The binder covered a surface of loops and a short helical stretch, where exposed aromatic and aliphatic side chains lay among charged ones. This surface belonged to a BP74 N-terminal domain-containing protein from Burkholderiales, and the binder was a 65-residue minibinder. All structures and binding effects described here were inferred by computation, not measured.

Target sequence, possibly one domain of the protein: MRHTPYMHALALALAVSAIGGCGGDDSAQSDGVTFAFRMRGQDASEEFRIRTDDAVFIEKARAQLRLPQDRRFLFPAGPIAAGNGGVNLAWGWHYSDADLAEMSIELCDGRPSMVQADLVYWLGTVKRFCPWGAYVHAEVA

Starting binder: NNLTGEEQVIAGIDHLREFRDRVLAGEDLDETFEEIKELLKRDLDEEMFERRLRVLKKMYDAFAQ

This is the structural model for those sequences.
């Protein structure tokens, strides 16, 4: 649901209640935690980012970051959507949901640039991205 | 073997991808499993081999369902 009616109603309520009336929306900060991923054997031109509020993903990603880079065996896997999602700024795609996995038997492996090169195919037919060669590079501040 | 730690990570990924691709192409599951296991054993030190073997077994189980 891209346009929820109650978000519009909250905006109108703000106009009535003065500046500080919507105290529950601390959205000046980014939603969730953002991680940068890199591709083994590639440089930063294949970097991509995932922002998530999923506690399981966050704990897995942070646990990976505590390991030496050559021990980070988990890669993101999940459905992808059009556009950069406000986080995946180098690409015209982003994960709509993701888990960190150690394998996949589906044919959704590749590089960020491969997804970008054929968005119609990846978004319309494959619909998921499971890059085995990805590893968590950093937690982005 | 002569592979660095990062090279072993990449080799492990490549061998597991090969397992997936060959099984999806219709090759025999059991025979392909044993061949990929030998490639992992050849290229990886013992710690890395044991980790990748556990993953290979999970992939095998997923295909066998």
């Amino acid at each position: 649901m891209r346009h929820t009616p109650y978000m519009h109603a909250l905006a109108l309520a703000l106009a009535v209640s003065a500046i500080g009336g919507c105290g529950g929306d601390d959205s000046a900060q980014s939603d969730g935690v953002t991680f940068a991923f890199r591709m083994r054997g590639q440089d930063a031109s294949e970097e991509f980012r995932i922002r998530t509020d999923d506690a399981v993903f966050i704990e897995k990603a942070r646990a990976q970051l505590r390991l030496p880079q050559d021990r980070r065996f988990l890669f993101p896997a999940g459905p992808i959507a059009a556009g950069n999602g406000g986080v995946n700024l180098a690409w015209g795609w982003h994960y709509s949901d993701a888990d960190l996995a150690e394998m996949s038997i589906e044919l959704c492996d590749g590089r960020p640039s491969m997804v970008q090169a054929d968005l119609v195919y990846w978004l319309g037919t494959v619909k998921r991205f499971c890059p085995w060669g990805a590893y968590v590079h950093a937690e982005v501040a | 073997n002569n592979l660095t730690g990062e090279e072993q990570v990449i080799a492990g990924i490549d061998h597991l991808r090969e397992f997936r691709d060959r099984v999806l192409a219709g090759e025999d599951l059991d025979e392909t499993f044993e061949e990929i296991k030998e490639l992992l054993k050849r290229d990886l030190d013992e710690e890395m081999f044991e980790r990748r073997l556990r993953v290979l077994k999970k992939m095998y189980d997923a295909f066998a369902q």

Binder helix 1 ran from target Arg40 across Trp132 to Leu107 and Asp109. Helix 3 met target Arg71, Phe73 and the loop from Glu102 to Ile105. Each candidate was made from the running best, initially this design, and replacements were carried forward only where stated.

## Candidate 1

Ile10Tyr, Arg20Val and Met59Phe came together. Ile10 had touched target Arg40, Met59 target Met103 and Trp132, and Arg20 target Ile105 and Leu107, with a salt bridge to Asp109. The candidate ranked far lower. It could not be placed reliably on the target, so a lost charge pair or aromatic crowding remained conjecture.

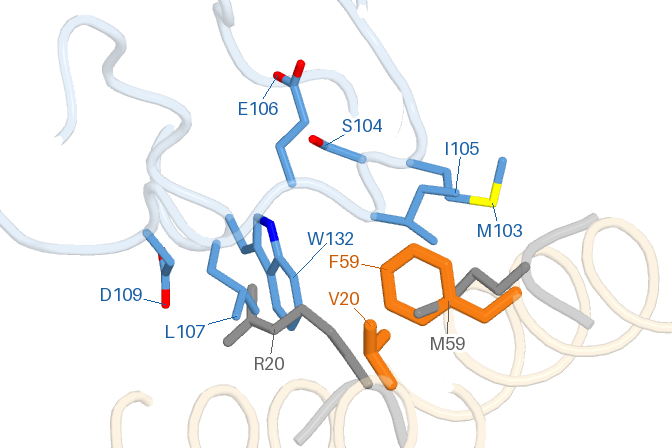
Arg20Val and Met59Phe near target Met103, Asp109 and Trp132, with old side chains gray, new ones orange and target residues blue. In every panel, a dashed line is a polar contact in that particular model; the description keeps to bonds found in a majority of the models.

## Candidate 2

Leu24Lys replaced a leucine resting against target Leu107. It outperformed the starting design in silico by a wide margin and became the running best. Lys24 kept that contact and added a hydrogen bond to the backbone of target Ile105. Lysine probably suited this loop because its hydrocarbon stem can pack while its amine reaches a carbonyl.

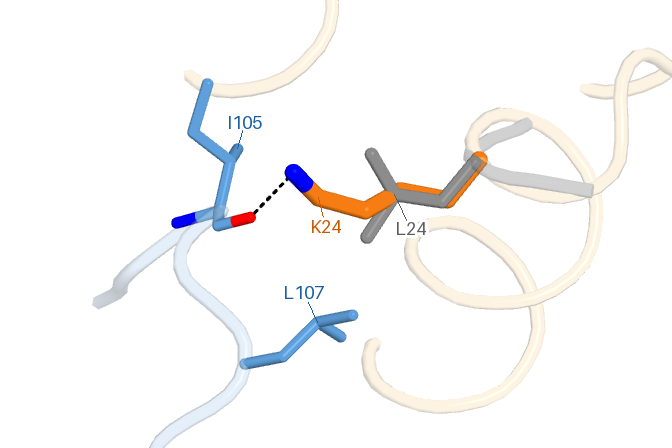
Leu24Lys beside target Ile105 and Leu107.

## Candidate 3

Lys24Gln altered that same lysine, alongside Val55Ile, which faced target Glu102 and Met103, and Phe63Leu, which faced Ile105. The set was predicted to be highly damaging. Gln24 kept the hydrogen bond but left target Leu107, and binder Arg20 lost its bridge to Asp109. These losses may have outweighed new packing by binder Arg17 and Arg20 on target Trp132.

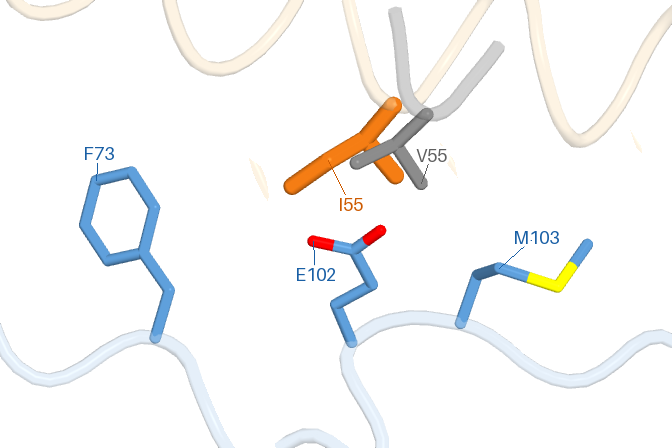
Val55Ile with target Phe73, Glu102 and Met103.

## Candidate 4

Ile13Arg, Glu47Lys and Arg52Leu changed residues that had, respectively, touched target Trp132, paired with Arg71 and leaned on Phe73. This candidate fell far down the ranking, and no dependable complex emerged. Plausibly, a charge fitted poorly against the tryptophan, or Lys47 repelled target Arg71.

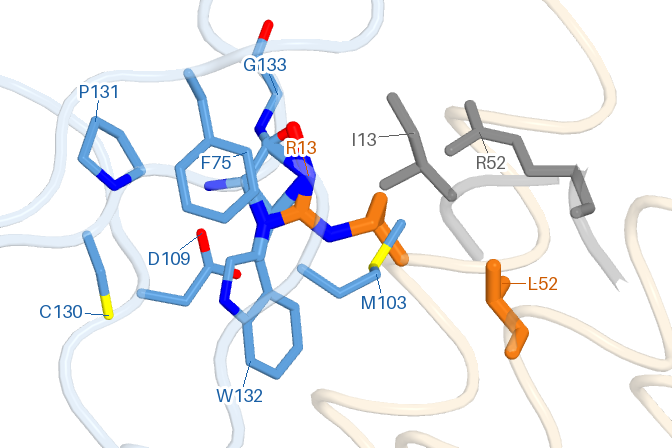
Ile13Arg and Arg52Leu near target Phe75, Met103 and Trp132.

## Candidate 5

Leu16Tyr, Lys24Arg and Phe63Arg replaced the binder's contacts with target Trp132, with Ile105 and Leu107, and with Ile105, in that order. Together they were expected to hurt. Tyr16 stayed on the tryptophan, but Arg24 lacked the backbone hydrogen bond and Arg63 only grazed target Leu107. Binder Lys58 also lost its bridge to target Glu102, suggesting a looser hold on this loop despite gains elsewhere.

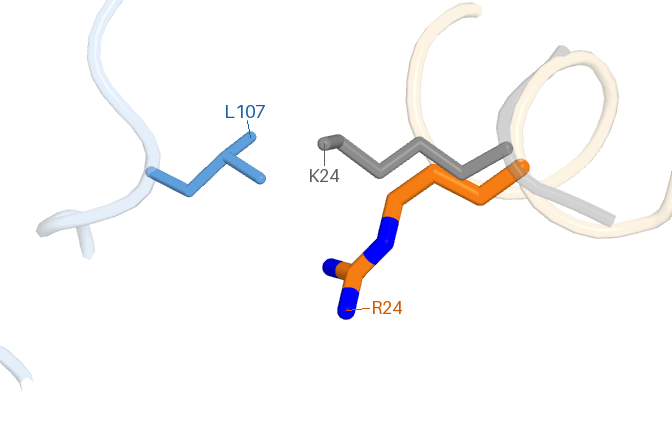
Lys24Arg beside target Leu107, with the old binder overlaid on the new pose.

## Candidate 6

Ile13Val removed one carbon from a side chain lying against target Trp132. It underperformed severely in silico. Val13 still touched the ring, so the contacts alone did not explain the drop, though isoleucine may have filled the space more snugly.

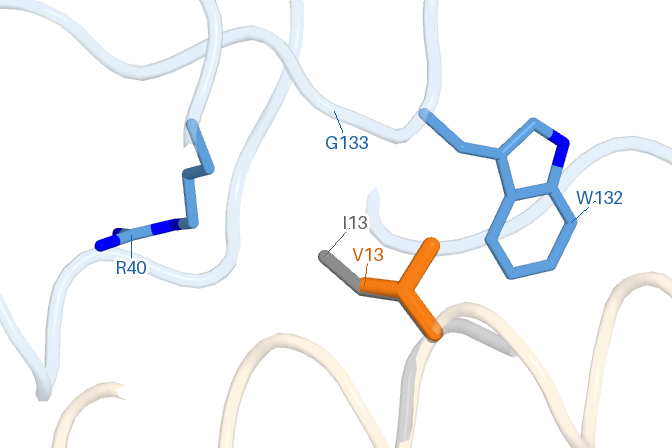
Ile13Val with target Arg40, Trp132 and Gly133.

## Candidate 7

Val9Ile enlarged a residue nestled among target Arg40, Asp70 and Phe73, while Arg51Lys and Ala62Ser altered contacts with Phe73 and Ile105. The trio ranked lower. All those contacts persisted, and Ile9 also reached target Arg71, leaving no evident cause.

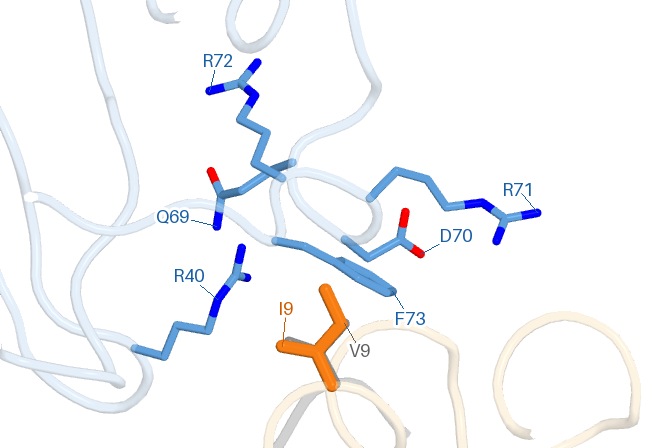
Val9Ile among target Arg40, Asp70, Arg71 and Phe73.

## Candidate 8

Glu6Gln and Glu47Phe replaced the salt-bridge partners of target Arg40 and Arg71, and Arg51His changed a neighbor of Phe73. The prediction was heavy damage. Gln6 merely brushed target Gly41 and Asp70, Phe47 lay against Arg71, and His51 stayed on Phe73. Losing the charge pair with target Arg40 was one likely contributor.

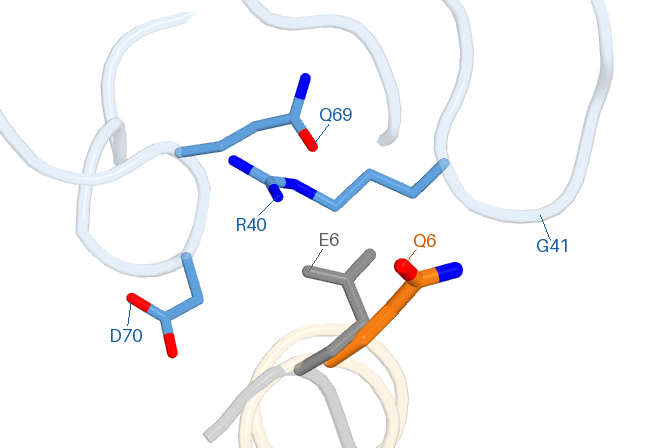
Glu6Gln near target Arg40, Gly41, Gln69 and Asp70.

## Candidate 9

Leu16Tyr, Arg51Glu and Phe63Trp involved residues touching target Trp132, Phe73 and Ile105, respectively. They were predicted to be tolerated, leaving the running best unchanged. Each kept its partner, but Glu51 approached the like-charged target Glu102 and binder Lys24 lost its hydrogen bond. New contacts, including a hydrogen bond from binder Glu6 to target Gln69, may have compensated.

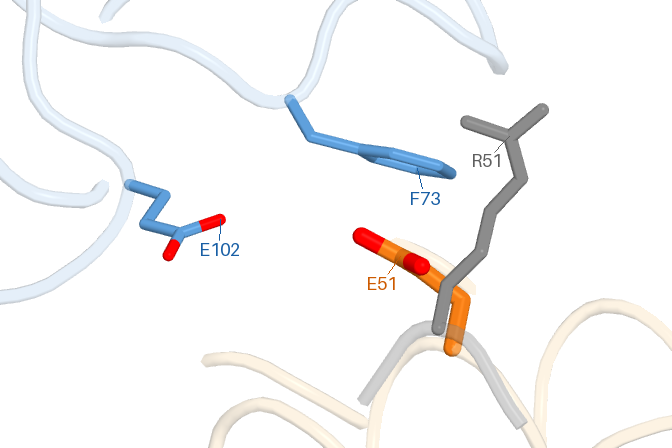
Arg51Glu with target Phe73 and Glu102.

## Candidate 10

Ala62Lys lengthened a small side chain next to target Ile105. It ranked below the running best. Lys62 touched target Met103 as well as Ile105, but the extra contact perhaps failed to repay the cost of restraining a flexible, charged residue.

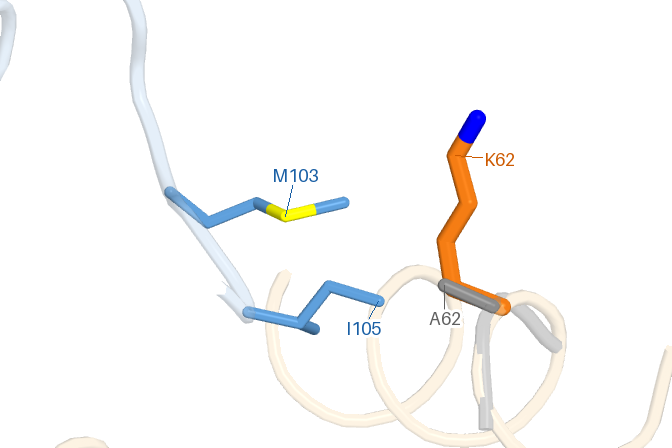
Ala62Lys beside target Met103 and Ile105.

## Candidate 11

Arg51His was now tried alone, where arginine had rested on target Phe73. The replacement was expected to hurt. Histidine kept that contact and binder Arg20 gained one with target Leu107, so the contacts offered no clear reason.

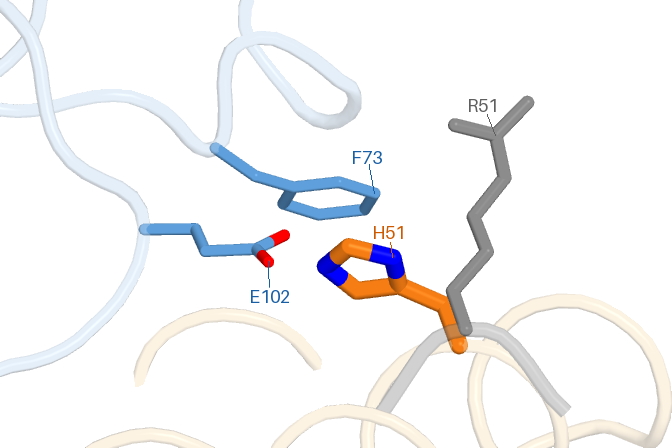
Arg51His near target Phe73 and Glu102.

## Candidate 12

Val9Thr, at the valine touching target Arg40, Asp70 and Phe73, joined Arg51His by Phe73 and Ala62Lys by Ile105. The combination ranked higher, and all three entered the running best. Thr9 retained its packing with target Arg40 and Phe73 and hydrogen-bonded to the Asp70 backbone, while His51 and Lys62 made the contacts they had made singly.

Threonine offers a hydroxyl on a valine-like shape, a plausible advantage given that its two companions had each underperformed alone. It was never tried by itself, however, so the gain could have depended on the combination.

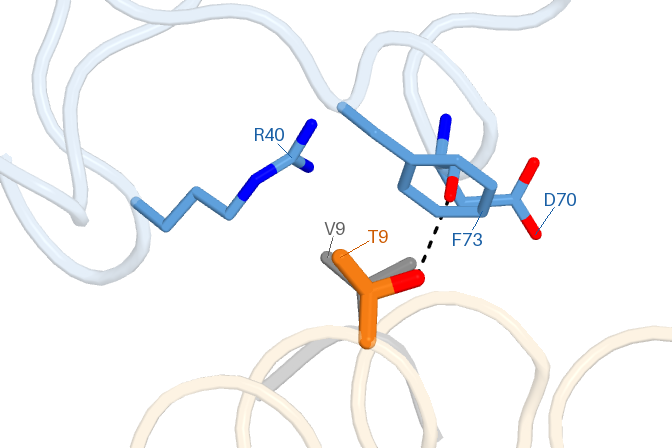
Val9Thr among target Arg40, Asp70 and Phe73.

## Candidate 13

Ala11Val changed a residue with no steady target contact, Glu47Asp shortened the partner of target Arg71, and Arg52His replaced a residue now only skimming Phe73. Predicted to be advantageous, all three were carried forward. Asp47 preserved the salt bridge, His52 settled against target Phe73, and Val11 still had no consistent partner. Binder Glu6 gained a hydrogen bond to target Gln69, and binder Arg20 packed against Asp109. Better ring packing may have helped, but no replacement was isolated.

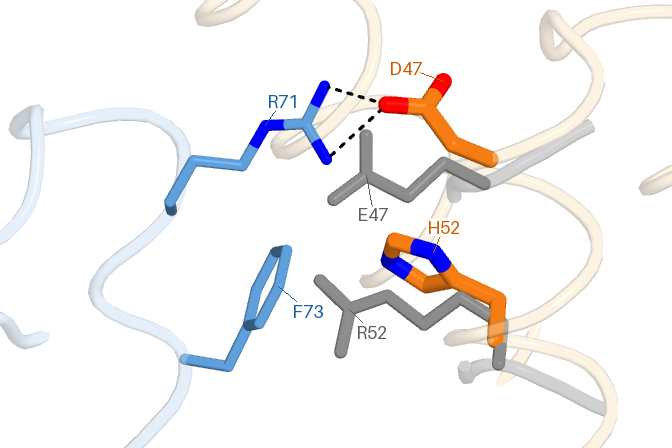
Glu47Asp and Arg52His with target Arg71 and Phe73.

## Candidate 14

Leu16Trp put a large ring where leucine had met target Trp132. This underperformed in silico. Trp16 kept the contact, but binder Arg20 traded packing on target Ile105 and Asp109 for Trp132, and binder Lys58 stopped packing against Glu102. The added bulk probably disturbed the surrounding fit.

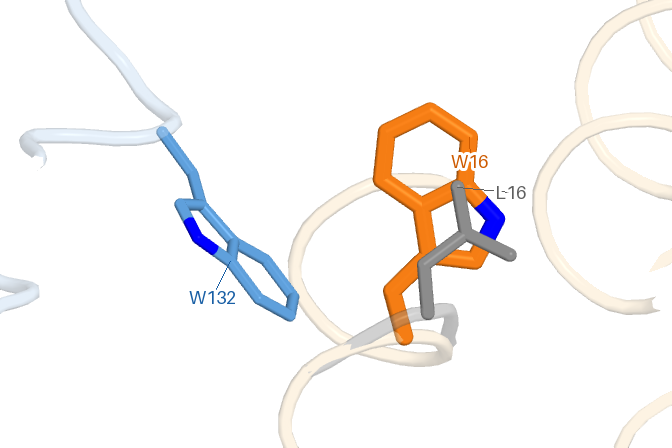
Leu16Trp against target Trp132.

## Candidate 15

Asp21Asn neutralized a residue in glancing contact with target Leu107. The ranking hardly moved, and the running best stood. Asn21 was equally peripheral, suggesting that this charge mattered little.

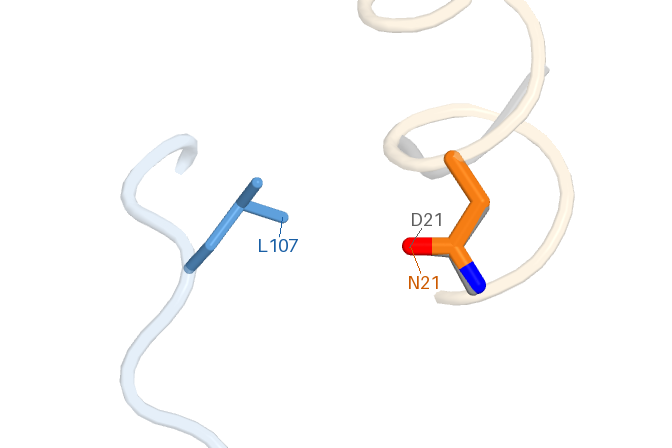
Asp21Asn near target Leu107.

## Candidate 16

Arg17Ile and Arg20Tyr replaced both arginines bridging to target Asp109, and Lys62Arg altered a contact with Met103 and Ile105. The set was predicted to be damaging. Ile17 found target Trp132, Tyr20 lay along Ile105 to Leu107 and bonded to the Leu107 backbone, and Arg62 kept only Ile105. The new contacts apparently could not offset losing the salt bridges and binder Lys24's hold on the loop.

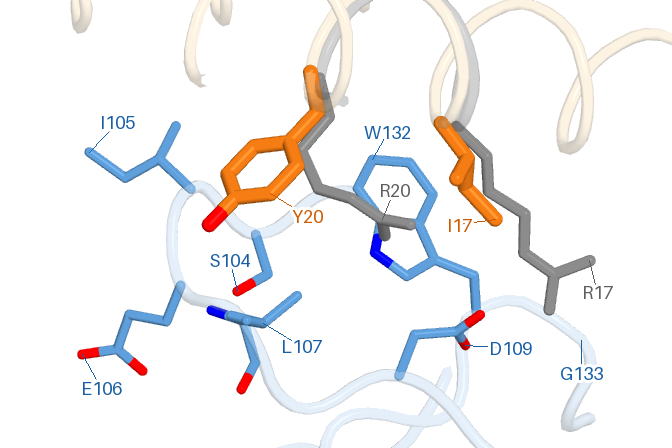
Arg20Tyr and Arg17Ile near target Ile105, Leu107, Asp109 and Trp132.

## Candidate 17

Glu6Asp shortened an acid that had packed and paired with target Arg40 and hydrogen-bonded to Gln69. A lower ranking followed. Asp6 kept both polar interactions but lost the packing, which suggested that glutamate's length counted as well as its charge.

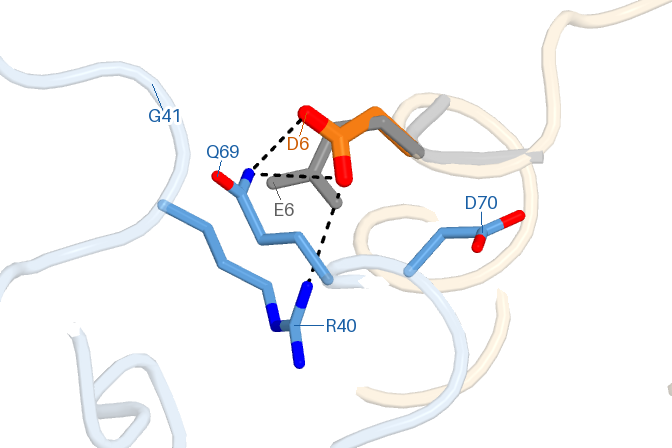
Glu6Asp with target Arg40 and Gln69.

## Candidate 18

Ile10Phe changed a neighbor of target Arg40, while Asp47Thr and Lys58Arg changed the salt-bridge partners of Arg71 and Glu102. These were expected to hurt greatly. Arg58 kept its bridge, Thr47 scarcely reached target Arg71, and Phe10 spread over target Arg40 and Gly41 as binder Glu6 lost its packing there. Crowding was a possible cause, consistent with the earlier candidate carrying Tyr10, although neither ring was tested alone.

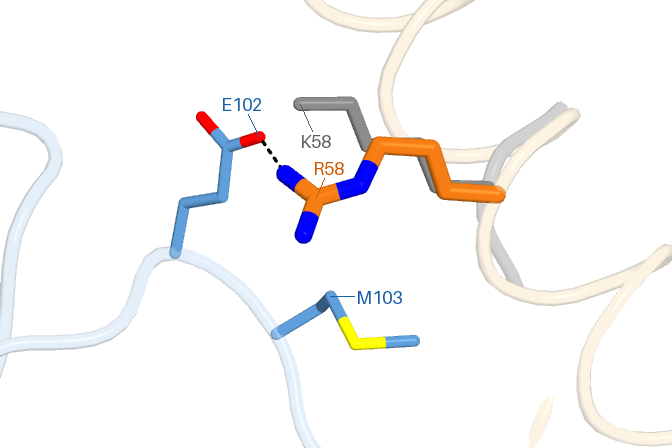
Lys58Arg beside target Glu102 and Met103.

## Candidate 19

Asp47Phe exchanged the acid paired with target Arg71 for an aromatic ring. It was predicted to be tolerated, ranking about level, and was not kept. Phe47 lay against target Arg71 and Phe73, so packing seemingly substituted for the salt bridge.

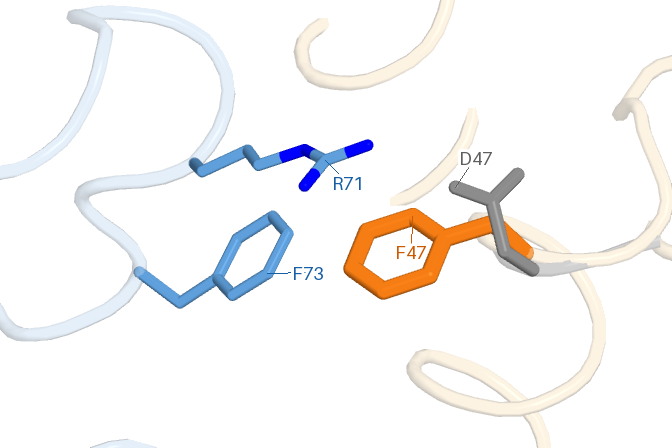
Asp47Phe with target Arg71 and Phe73.

## The resulting design

Candidate 13 was the overall best, ranking far above the start with a confidently predicted interface. It carried Val9Thr, Ala11Val, Leu24Lys, Glu47Asp, Arg51His, Arg52His and Ala62Lys.

Final binder: NNLTGEEQTIVGIDHLREFRDRVKAGEDLDETFEEIKELLKRDLDEDMFEHHLRVLKKMYDKFAQ

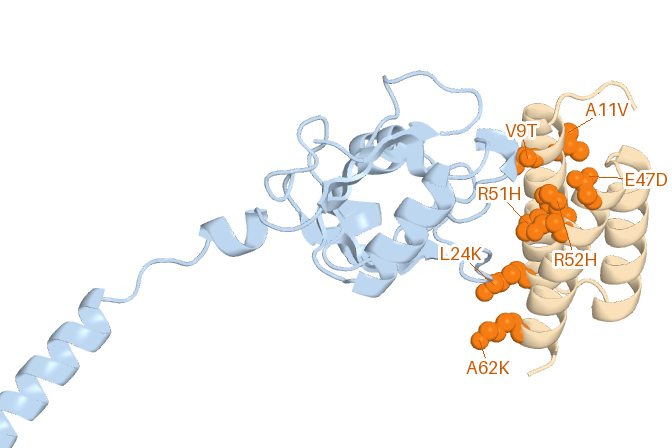
The final complex, with the target pale blue, the binder pale orange and side chains that differ from the start as orange spheres.

The predictions favored closely fitted hydrophobic side chains on target Trp132, supplied by binder Ile13, Leu16 and Met59, with polar groups reaching the target backbone on either side. Lys24 was the clearest single gain, while Thr9 succeeded in combination. Along helix 3, Met48, His51 and His52 covered target Phe73, and Val55, Lys62 and Phe63 covered target Met103 and Ile105. The preferred designs also matched charges, setting binder Glu6 against target Arg40, Arg17 and Arg20 against target Asp109, and Lys58 against target Glu102.

Binder position 47 accepted an acid or phenylalanine, and position 21 an acid or its amide. The predictions argued against shortening Ile13 or Glu6 and against tryptophan at 16. Less certainly, because the replacements came in groups, they disfavored aromatic rings at 10, exchanging Lys24, and removing the arginines that faced target Asp109.